Sequential changes to a nanobody against a TetR family transcriptional regulator

The target was a transcriptional regulator of the TetR family from Streptoalloteichus, and the sequence used may be a single domain of it.

Target sequence, numbered from 1 along the chain: MRGVDDPSPASGPDGRRDRWSEHRRARREALVDTALGVIRRLGPDWGMGDMARAAGVSKPVLYRYFRDKTELDDAVCERGMDLLRRRLPSPDELADAPAPEWLFQLAHAYLAVVEEHTQLYRCLVHVEAGGAPPAVGSRRTTVIEVVRELVRRRMAGDGDGGGGGPLDLWSHAVAGLVLAAGDWWLEHGGPSREWAARQVSLLAGPAVAATRDHDGSAPASSP

Starting nanobody, numbered in the same sequential way: QVQLVESGGGLVQPGGSLRLSCAASGFTLSEYSGNWYRQVPGQGLEWVTSITRSGGAAYADSVKGRFTVSRDNPKSTVSLQMNSLKPEDTGVYYCMAMNRFLNGEEHWGQGTQVTVSS

This is the structural model for those sequences.
């Protein structure tokens, strides 16, 4: 592999623009990496000044890549969601195992990611503030959606399964339960990750299994 | 300099009571959850109870209803009241302080022996 630019697709003016765009993207990603380091050290109380110092640049240079702290926060959130997606079991993993075991593995992996990145979690979800006054559209919803998507696909089985209706509600509720259990677990230092994930599986695992047996069109006889 | 010291262990008859205390020095215990574990002979380390910074308590099923955890932040202590003791409760009891938001560092005591025998 070459130790410098790969000029493969271009030899003319367009190639220079492609490399410029790629260098800008690489610099932006490096700044996000720096931000993750700042967050690990300072937690939620970090600011653009802390970021500029850590990156070894002035604030004006930093603002060339991010309009404001909100844009940087969004980029950090997306990196956090990518980490989470890589660590959580796909719906197809453990396909031969019962849904409660899959849910145990999901919760266990979720708690592991949160434990490894507790300061990032505080920044994104604001667990300690209990819904702090910051922004409408808190990033808690984004975390729920990542988990919900996996749960929904597991509940639906092979394909979308005719989706909609009760499945949307149920997958959202299970995802919310996973997050709520995590919040409780983070506050209660003693219980193990395995124990907490087991409780999630015991409480919600049968529901994940049972939705595959339900006809999604029969709500008239249910609560 | 950071230290947790357990006290209050001893020999007691089945059905009796003991109160364990865990005193912290060199750090601010009020920023940590307080936790009790035990090493029961022939078994691994077992979580017994935890108490959050704000006083919320959780208990293992094996001790629920018999044990009560409490904290006294001005005195930098966490305490465990153990009632209706059974021979199965025999073991070395360890105090542990942790805050998952403070780099996950655990501060452990050296343990205190509790023996329940007739």
């Amino acid at each position: 592999m070459r130790g410098v630019d790969d000029p493969s697709p271009a030899s003319g003016p367009d190639g220079r623009r492609d490399r410029w765009s790629e260098h800008r993207r690489a610099r932006r990603e490096a700044l996000v990496d720096t931000a993750l380091g700042v967050i690990r050290r300072l937690g939620p109380d970090w600011g653009m000044g802390d970021m500029a110092r850590a990156a070894g640049v002035s604030k004006p240079v930093l603002y060339r890549y991010f309009r404001d702290k909100t844009e940087l926060d969004d980029a950090v959130c997306e990196r956090g969601m990518d980490l989470l997606r890589r660590r959580l079991p796909s719906p197809d993993e453990l396909a031969d195992a019962p849904a409660p075991e899959w849910l145990f593995q999901l919760a266990h992996a979720y708690l592991a990611v949160v434990e490894e990145h507790t300061q990032l979690y505080r920044c994104l979800v604001h667990v300690e503030a209990g819904g702090a006054p910051p922004a409408v559209g808190s990033r808690r919803t984004t975390v729920i959606e990542v988990v919900r998507e996996l749960v929904r696909r597991r509940m639906a089985g092979d394909g979308d399964g005719g989706g909609g209706g009760p499945l949307d509600l149920w997958s959202h509720a299970v995802a919310g339960l996973v997050l709520a259990a995590g919040d409780w677990w983070l506050e209660h230092g003693g219980p193990s990750r395995e124990w907490a994930a087991r409780q999630v599986s015991l409480l919600a695992g049968p529901a994940v299994a049972a939705t595959r047996d339900h006809d999604g069109s029969a709500p008239a006889s249910s609560p | 300099q950071v230290q947790l010291v357990e006290s209050g262990g001893g020999l007691v008859q089945p059905g009796g009571s003991l109160r364990l205390s865990c005193a912290a020095s060199g750090f601010t215990l009020s920023e940590y959850s307080g936790n009790w574990y035990r090493q029961v002979p022939g078994q691994g380390l077992e979580w017994v109870t935890s108490i959050t910074r704000s006083g919320g308590a959780a208990y293992a099923d094996s001790v629920k209803g018999r044990f009560t955890v409490s904290r006294d932040n001005p005195k930098s202590t966490v305490s465990l009241q153990m009632n209706s003791l059974k021979p199965e409760d025999t073991g070395v009891y360890y105090c542990m302080a942790m805050n998952r938001f403070l780099n996950g560092e655990e501060h452990w005591g050296q343990g205190t022996q509790v023996t329940v025998s007739s």

The structures described here were modelled, and whether each change strengthened, weakened or preserved binding was likewise judged by computation, not by measurement.

The first round took the starting nanobody as the template and changed arginine 100 to histidine. This change seemed to diminish the predicted affinity, and by a large margin. Arg100 sits in CDR3, where it formed a salt bridge with the target's Glu115, hydrogen-bonded to the backbone of Trp185, Gly189 and Pro191, and lay against Trp185, Leu186 and Gly189. With histidine, the model no longer settled on a credible complex, so no replacement contacts can be described. Histidine is shorter than arginine and mostly uncharged at neutral pH, so it probably could not stand in for so many polar contacts at once. The starting design remained the template.

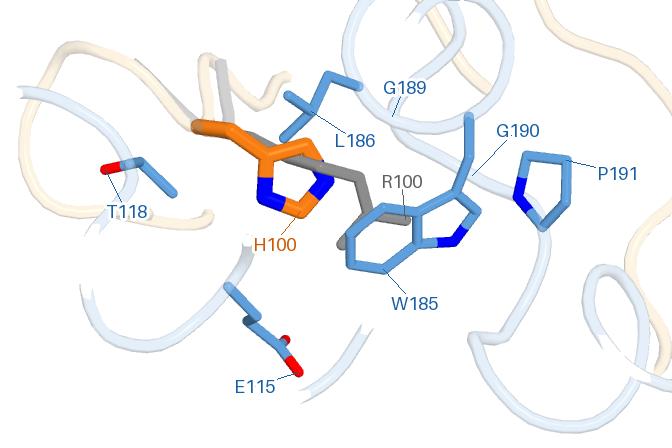
Close-up of arginine 100 to histidine, with the old side chain in gray, the new one in orange and target residues Glu115, Thr118, Trp185, Leu186, Gly189, Gly190 and Pro191 in blue. In every panel, a dashed line is a polar contact in that particular model; the text follows the consensus of the predictions, so the two can differ.

The second round changed alanine 57 to proline. With this change, the binder was predicted to grip the target better. Residue 57 lies in CDR2, at the margin of the interface, and both alanine and proline made only glancing contact with the target's His188. The clearer differences lay elsewhere: the binder's Ser50 gained a hydrogen bond to His188, while Phe101 lost its packing on Thr118. Proline restricts the backbone, so it may have helped by steadying the loop, though the contacts do not prove this. The proline variant became the template.

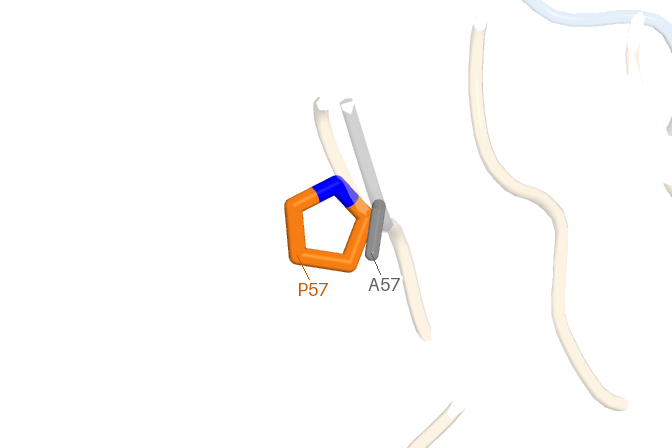
Close-up of alanine 57 to proline, with no target residue near enough to be drawn.

The third round changed serine 54 to asparagine. With asparagine here, the binder's engagement with the target was expected to be preserved. Ser54, in CDR2, had no lasting contact with the target, and Asn54 only grazed Ala129. Phe101 of the binder regained its packing on Thr118, but this brought no predicted gain overall. Swapping one small polar side chain for a somewhat larger one at the edge of the interface apparently mattered little. The template kept Ser54.

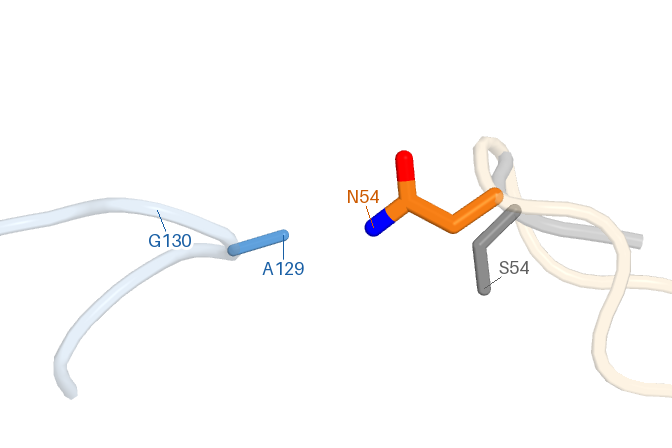
Close-up of serine 54 to asparagine, with target residues Ala129 and Gly130.

The fourth round changed asparagine 35 to histidine. There was reason to expect that this made binding to the target much weaker. Asn35 belongs to CDR1, and in the template its side chain hydrogen-bonded to the backbone of the target's Gly190 while the residue packed against Gly189. Once histidine replaced it, the modelling gave no dependable complex. Histidine is bulkier than asparagine, and a site facing two glycines may have had no room for it. Asn35 stayed in the template.

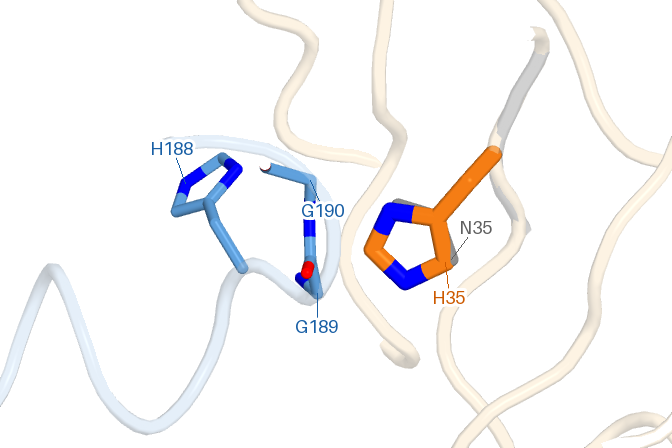
Close-up of asparagine 35 to histidine, the variant laid onto the earlier design's pose, with target residues His188, Gly189 and Gly190.

The fifth round returned to position 54, changing serine 54 to leucine. According to the prediction, this variant bound the target far worse than the template. Serine had touched nothing steadily, so no established contact was there to lose, yet the model could not place the leucine variant with confidence. Asparagine, close to leucine in size, had been tolerated at this position, which suggests that leucine's greasy character was the difficulty more than its bulk. The contacts themselves do not settle the matter. The template was again unchanged.

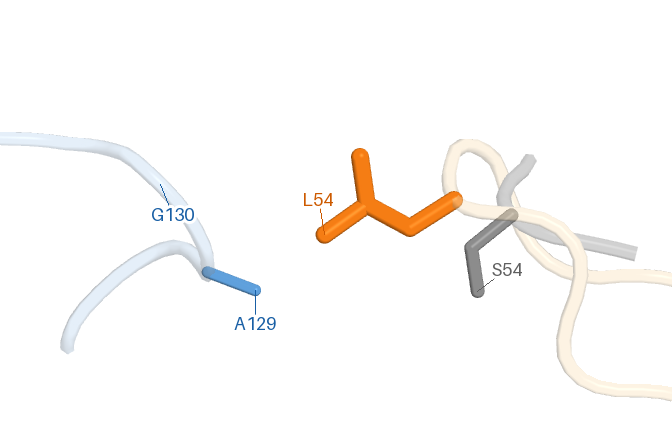
Close-up of serine 54 to leucine, with target residues Ala129 and Gly130.

The sixth round changed phenylalanine 101 to leucine. This change seemed to diminish the predicted affinity. Phe101, in CDR3, had packed against Arg122 and Leu186 of the target, and its own backbone had hydrogen-bonded to Gln119. Leucine kept only the packing on Arg122. Away from the altered residue, the binder's Arg53 lost its salt bridge with Glu187. The smaller, non-aromatic side chain probably covered less of the target's surface here, although the lost salt bridge may have contributed too. Phe101 was retained.

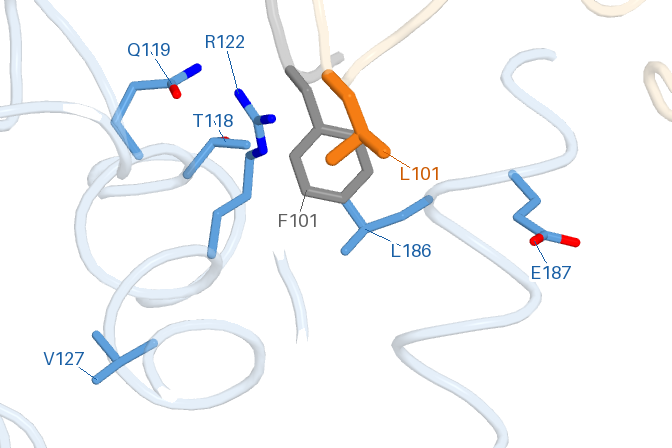
Close-up of phenylalanine 101 to leucine, with target residues Thr118, Gln119, Arg122, Val127, Leu186 and Glu187.

The seventh round changed glycine 56 to phenylalanine. With this change, the binder was predicted to grip the target about the same. Gly56 lies in CDR2, next to the proline introduced earlier, and its contact with the target's His188 was marginal. Phenylalanine, despite its large aromatic ring, made no more of that contact. The ring probably found no target surface to cover, which would fit the unchanged result. The template kept Gly56.

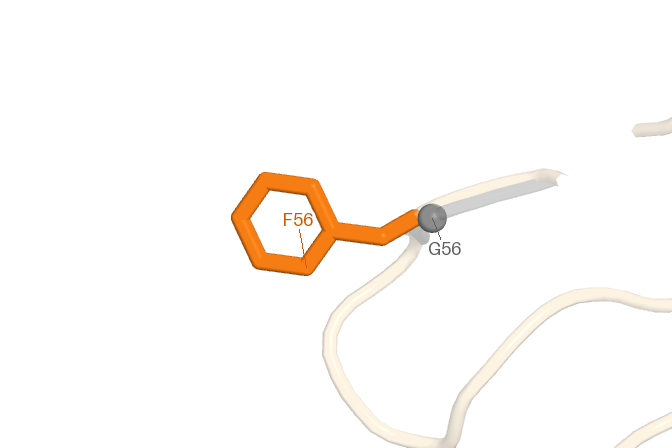
Close-up of glycine 56 to phenylalanine, with no target residue near enough to be drawn.

The eighth round tried a much smaller side chain at the same place, changing glycine 56 to alanine. With alanine at this position, the binder's engagement with the target was expected to be enhanced. Its direct contact was as slight as before, no more than a brush against His188, so the contacts do not account for the gain. Alanine allows the backbone less freedom than glycine, and a less flexible loop is one possible reason. Phenylalanine would also limit that freedom, however, so its bulk would have to have cancelled the benefit. The alanine variant became the template, now carrying Ala56 and Pro57.

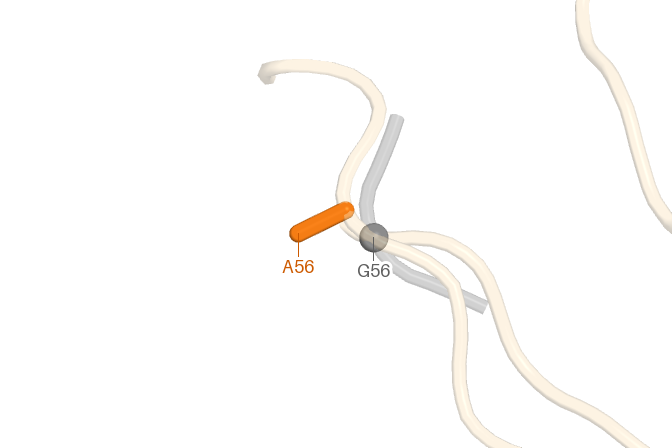
Close-up of glycine 56 to alanine, with no target residue near enough to be drawn.

The ninth round changed serine 50 to histidine. There was reason to expect that this made binding to the target much weaker. Ser50, at the start of CDR2, had hydrogen-bonded to the target's His188. With histidine in its place, no trustworthy complex emerged from the modelling. The new side chain is far larger than serine, and crowding beside His188 is a plausible cause. Ser50 stayed.

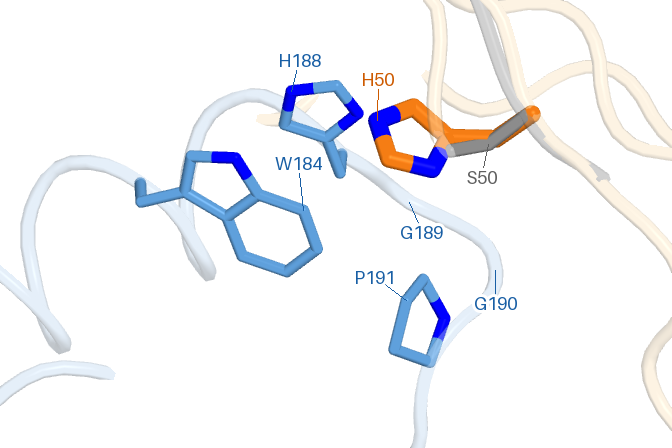
Close-up of serine 50 to histidine, the variant laid onto the earlier design's pose, with target residues Trp184, His188, Gly189, Gly190 and Pro191.

The tenth round changed arginine 100 to tyrosine. According to the prediction, this variant bound the target no differently from the template. The contacts nevertheless changed a good deal. The salt bridge with Glu115 disappeared, as did the hydrogen bonds to the backbone of Trp185, Gly189 and Pro191. Tyrosine instead packed against Glu115, Thr118, Trp185, Leu186 and Gly189. Nearby, the binder's Ser33 moved its hydrogen bond from the backbone of Gly189 to that of His188, and Asn35 no longer packed on Gly189. Broad aromatic packing probably made up for the lost polar contacts, something the smaller ring of histidine had not managed. With no predicted advantage, tyrosine was not carried forward.

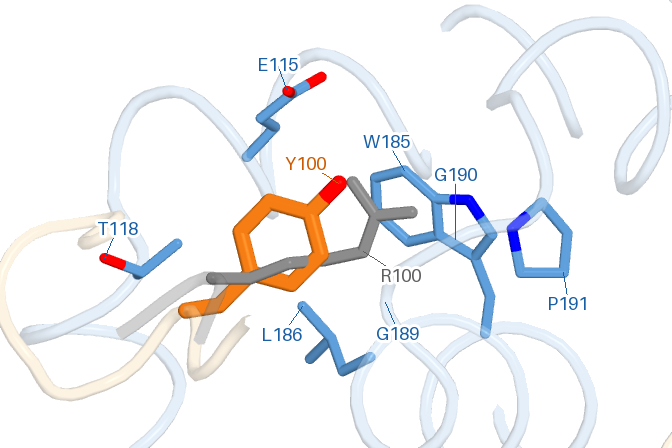
Close-up of arginine 100 to tyrosine, with target residues Glu115, Thr118, Trp185, Leu186, Gly189, Gly190 and Pro191.

The eleventh round changed serine 50 to alanine. This change seemed to diminish the predicted affinity. Alanine has no hydroxyl group, so the hydrogen bond to the target's His188 was replaced by simple packing on the same residue. Other contacts shifted as well: Ser33 again exchanged the backbone of Gly189 for that of His188, Ala58 came to pack on His188, Asn35 lost its packing on Gly189, and Arg100 lost its hydrogen bond to the backbone of Trp185. The missing hydroxyl is the likeliest root of the loss. The template kept Ser50.

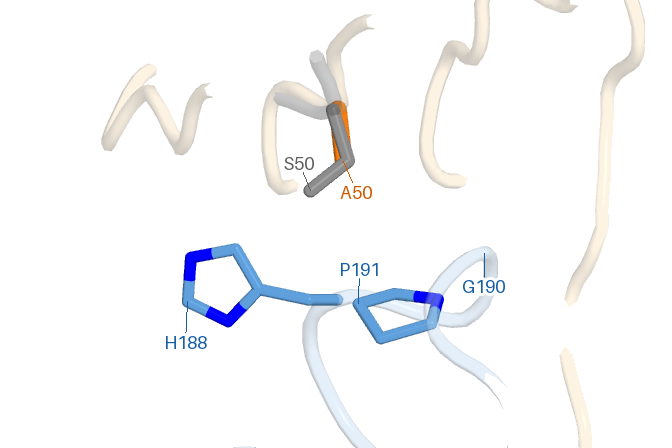
Close-up of serine 50 to alanine, with target residues His188, Gly190 and Pro191.

The twelfth round changed phenylalanine 101 to tyrosine. With this change, the binder was predicted to grip the target about the same. In the current template, Phe101 packed on Thr118, Arg122, His126 and Leu186, and its backbone hydrogen-bonded to Gln119. Tyrosine preserved that backbone bond and the packing on Arg122 and Leu186, but gave up Thr118 and His126. Keeping an aromatic ring, which leucine lacks, may have been enough to hold the predicted affinity. Phe101 remained.

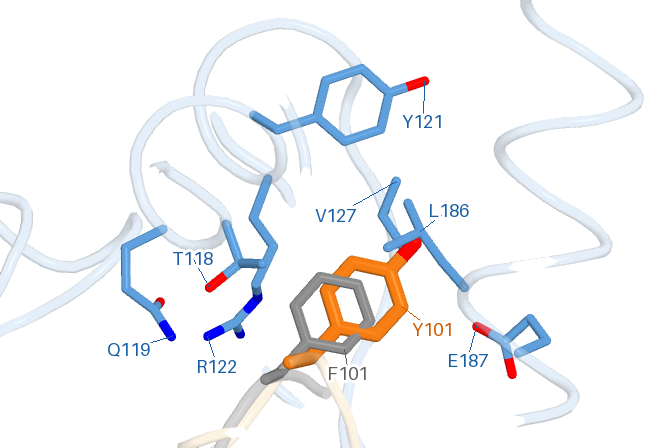
Close-up of phenylalanine 101 to tyrosine, with target residues Thr118, Gln119, Tyr121, Arg122, Val127, Leu186 and Glu187.

The thirteenth round changed asparagine 35 to arginine. With arginine here, the binder's engagement with the target was expected to be severely impaired. Asn35 had packed on Gly189 and Gly190 and hydrogen-bonded to the backbone of Gly190. The arginine variant, like the histidine one before it, yielded no complex the model could support. Both side chains are larger than asparagine, which again points to a lack of space. The template was unchanged.

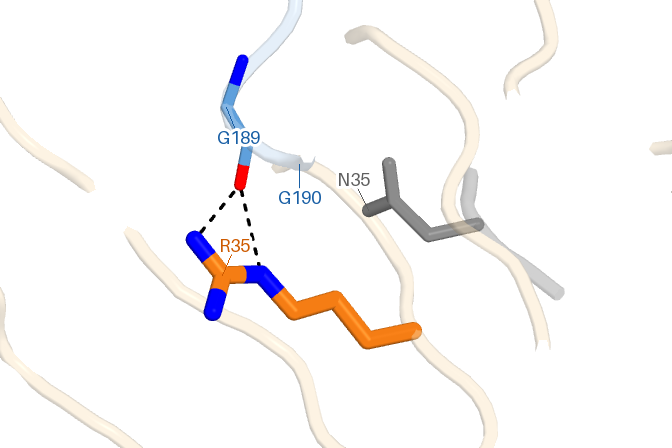
Close-up of asparagine 35 to arginine, with target residues Gly189 and Gly190.

The fourteenth round changed methionine 98 to leucine. There was reason to expect that this made binding to the target weaker. Met98, in CDR3, packed on the target's Gly189, and Leu98 did the same. The listed contacts therefore offer no explanation for the loss. Met98 was kept.

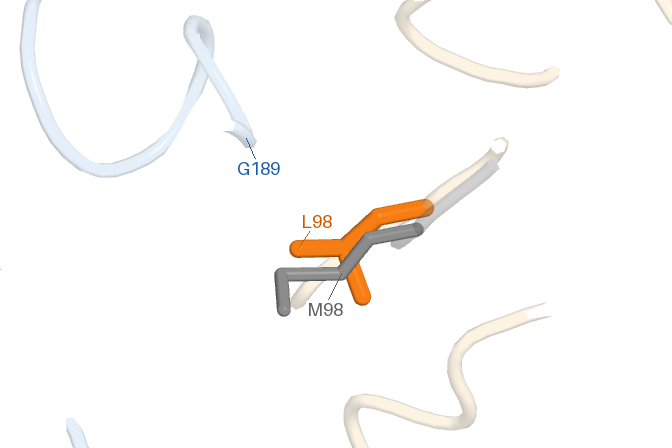
Close-up of methionine 98 to leucine, with target residue Gly189.

The fifteenth round changed methionine 98 to arginine. According to the prediction, this variant bound the target better than the template. Arg98 kept the packing on Gly189 and added a side-chain hydrogen bond to that residue's backbone. This extra polar contact, which neither methionine nor leucine can make through its side chain, is the probable source of the gain. The arginine variant replaced the template.

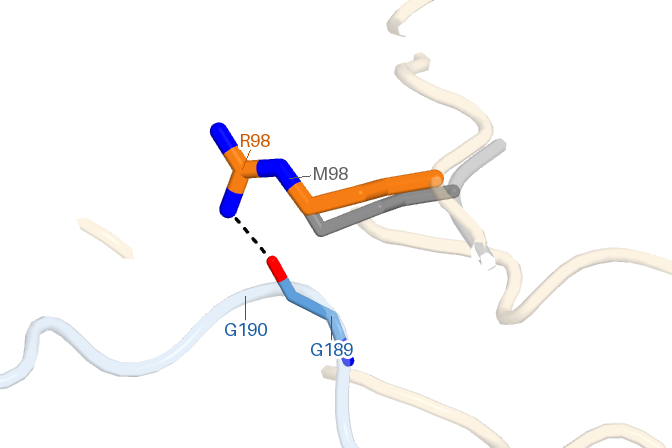
Close-up of methionine 98 to arginine, with target residues Gly189 and Gly190.

That variant was the best design overall. It differs from the starting nanobody by alanine 56, proline 57 and arginine 98, and it was predicted to bind far better, with moderate confidence in its modelled interface.

Best design: QVQLVESGGGLVQPGGSLRLSCAASGFTLSEYSGNWYRQVPGQGLEWVTSITRSGAPAYADSVKGRFTVSRDNPKSTVSLQMNSLKPEDTGVYYCMARNRFLNGEEHWGQGTQVTVSS

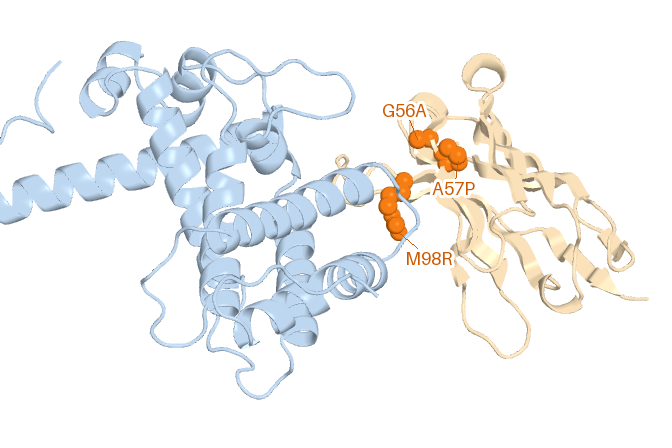
The whole complex, with the target in pale blue, the binder in pale orange and the side chains that differ from the starting design as orange spheres.

Taken together, the predictions favor a binder that meets the target's loop from His188 to Pro191 with well-placed polar side chains and covers the neighboring helical surface with CDR3. Position 35 favors asparagine, which reaches the backbone of Gly190; the larger histidine and arginine are best avoided. Position 50 favors serine, small and able to hydrogen-bond to His188, since alanine was predicted to be worse and histidine much worse. At position 98, arginine is preferred for its added bond to Gly189, and leucine is disfavored for reasons the contacts leave open.

Position 100 accepts either arginine, through charge and hydrogen bonds near Glu115, or tyrosine, through packing, but not histidine. Position 101 calls for an aromatic side chain against Arg122 and Leu186, with phenylalanine and tyrosine predicted to be equivalent and leucine poorer. At the edge of CDR2, alanine 56 and proline 57 were each favored despite scant contact, perhaps by steadying the loop, while position 54 tolerates small polar residues but not leucine. Tyr37, Trp47, Thr52, Arg53 and Ala58 also touch the target in the model, but none was varied, so their importance remains untested.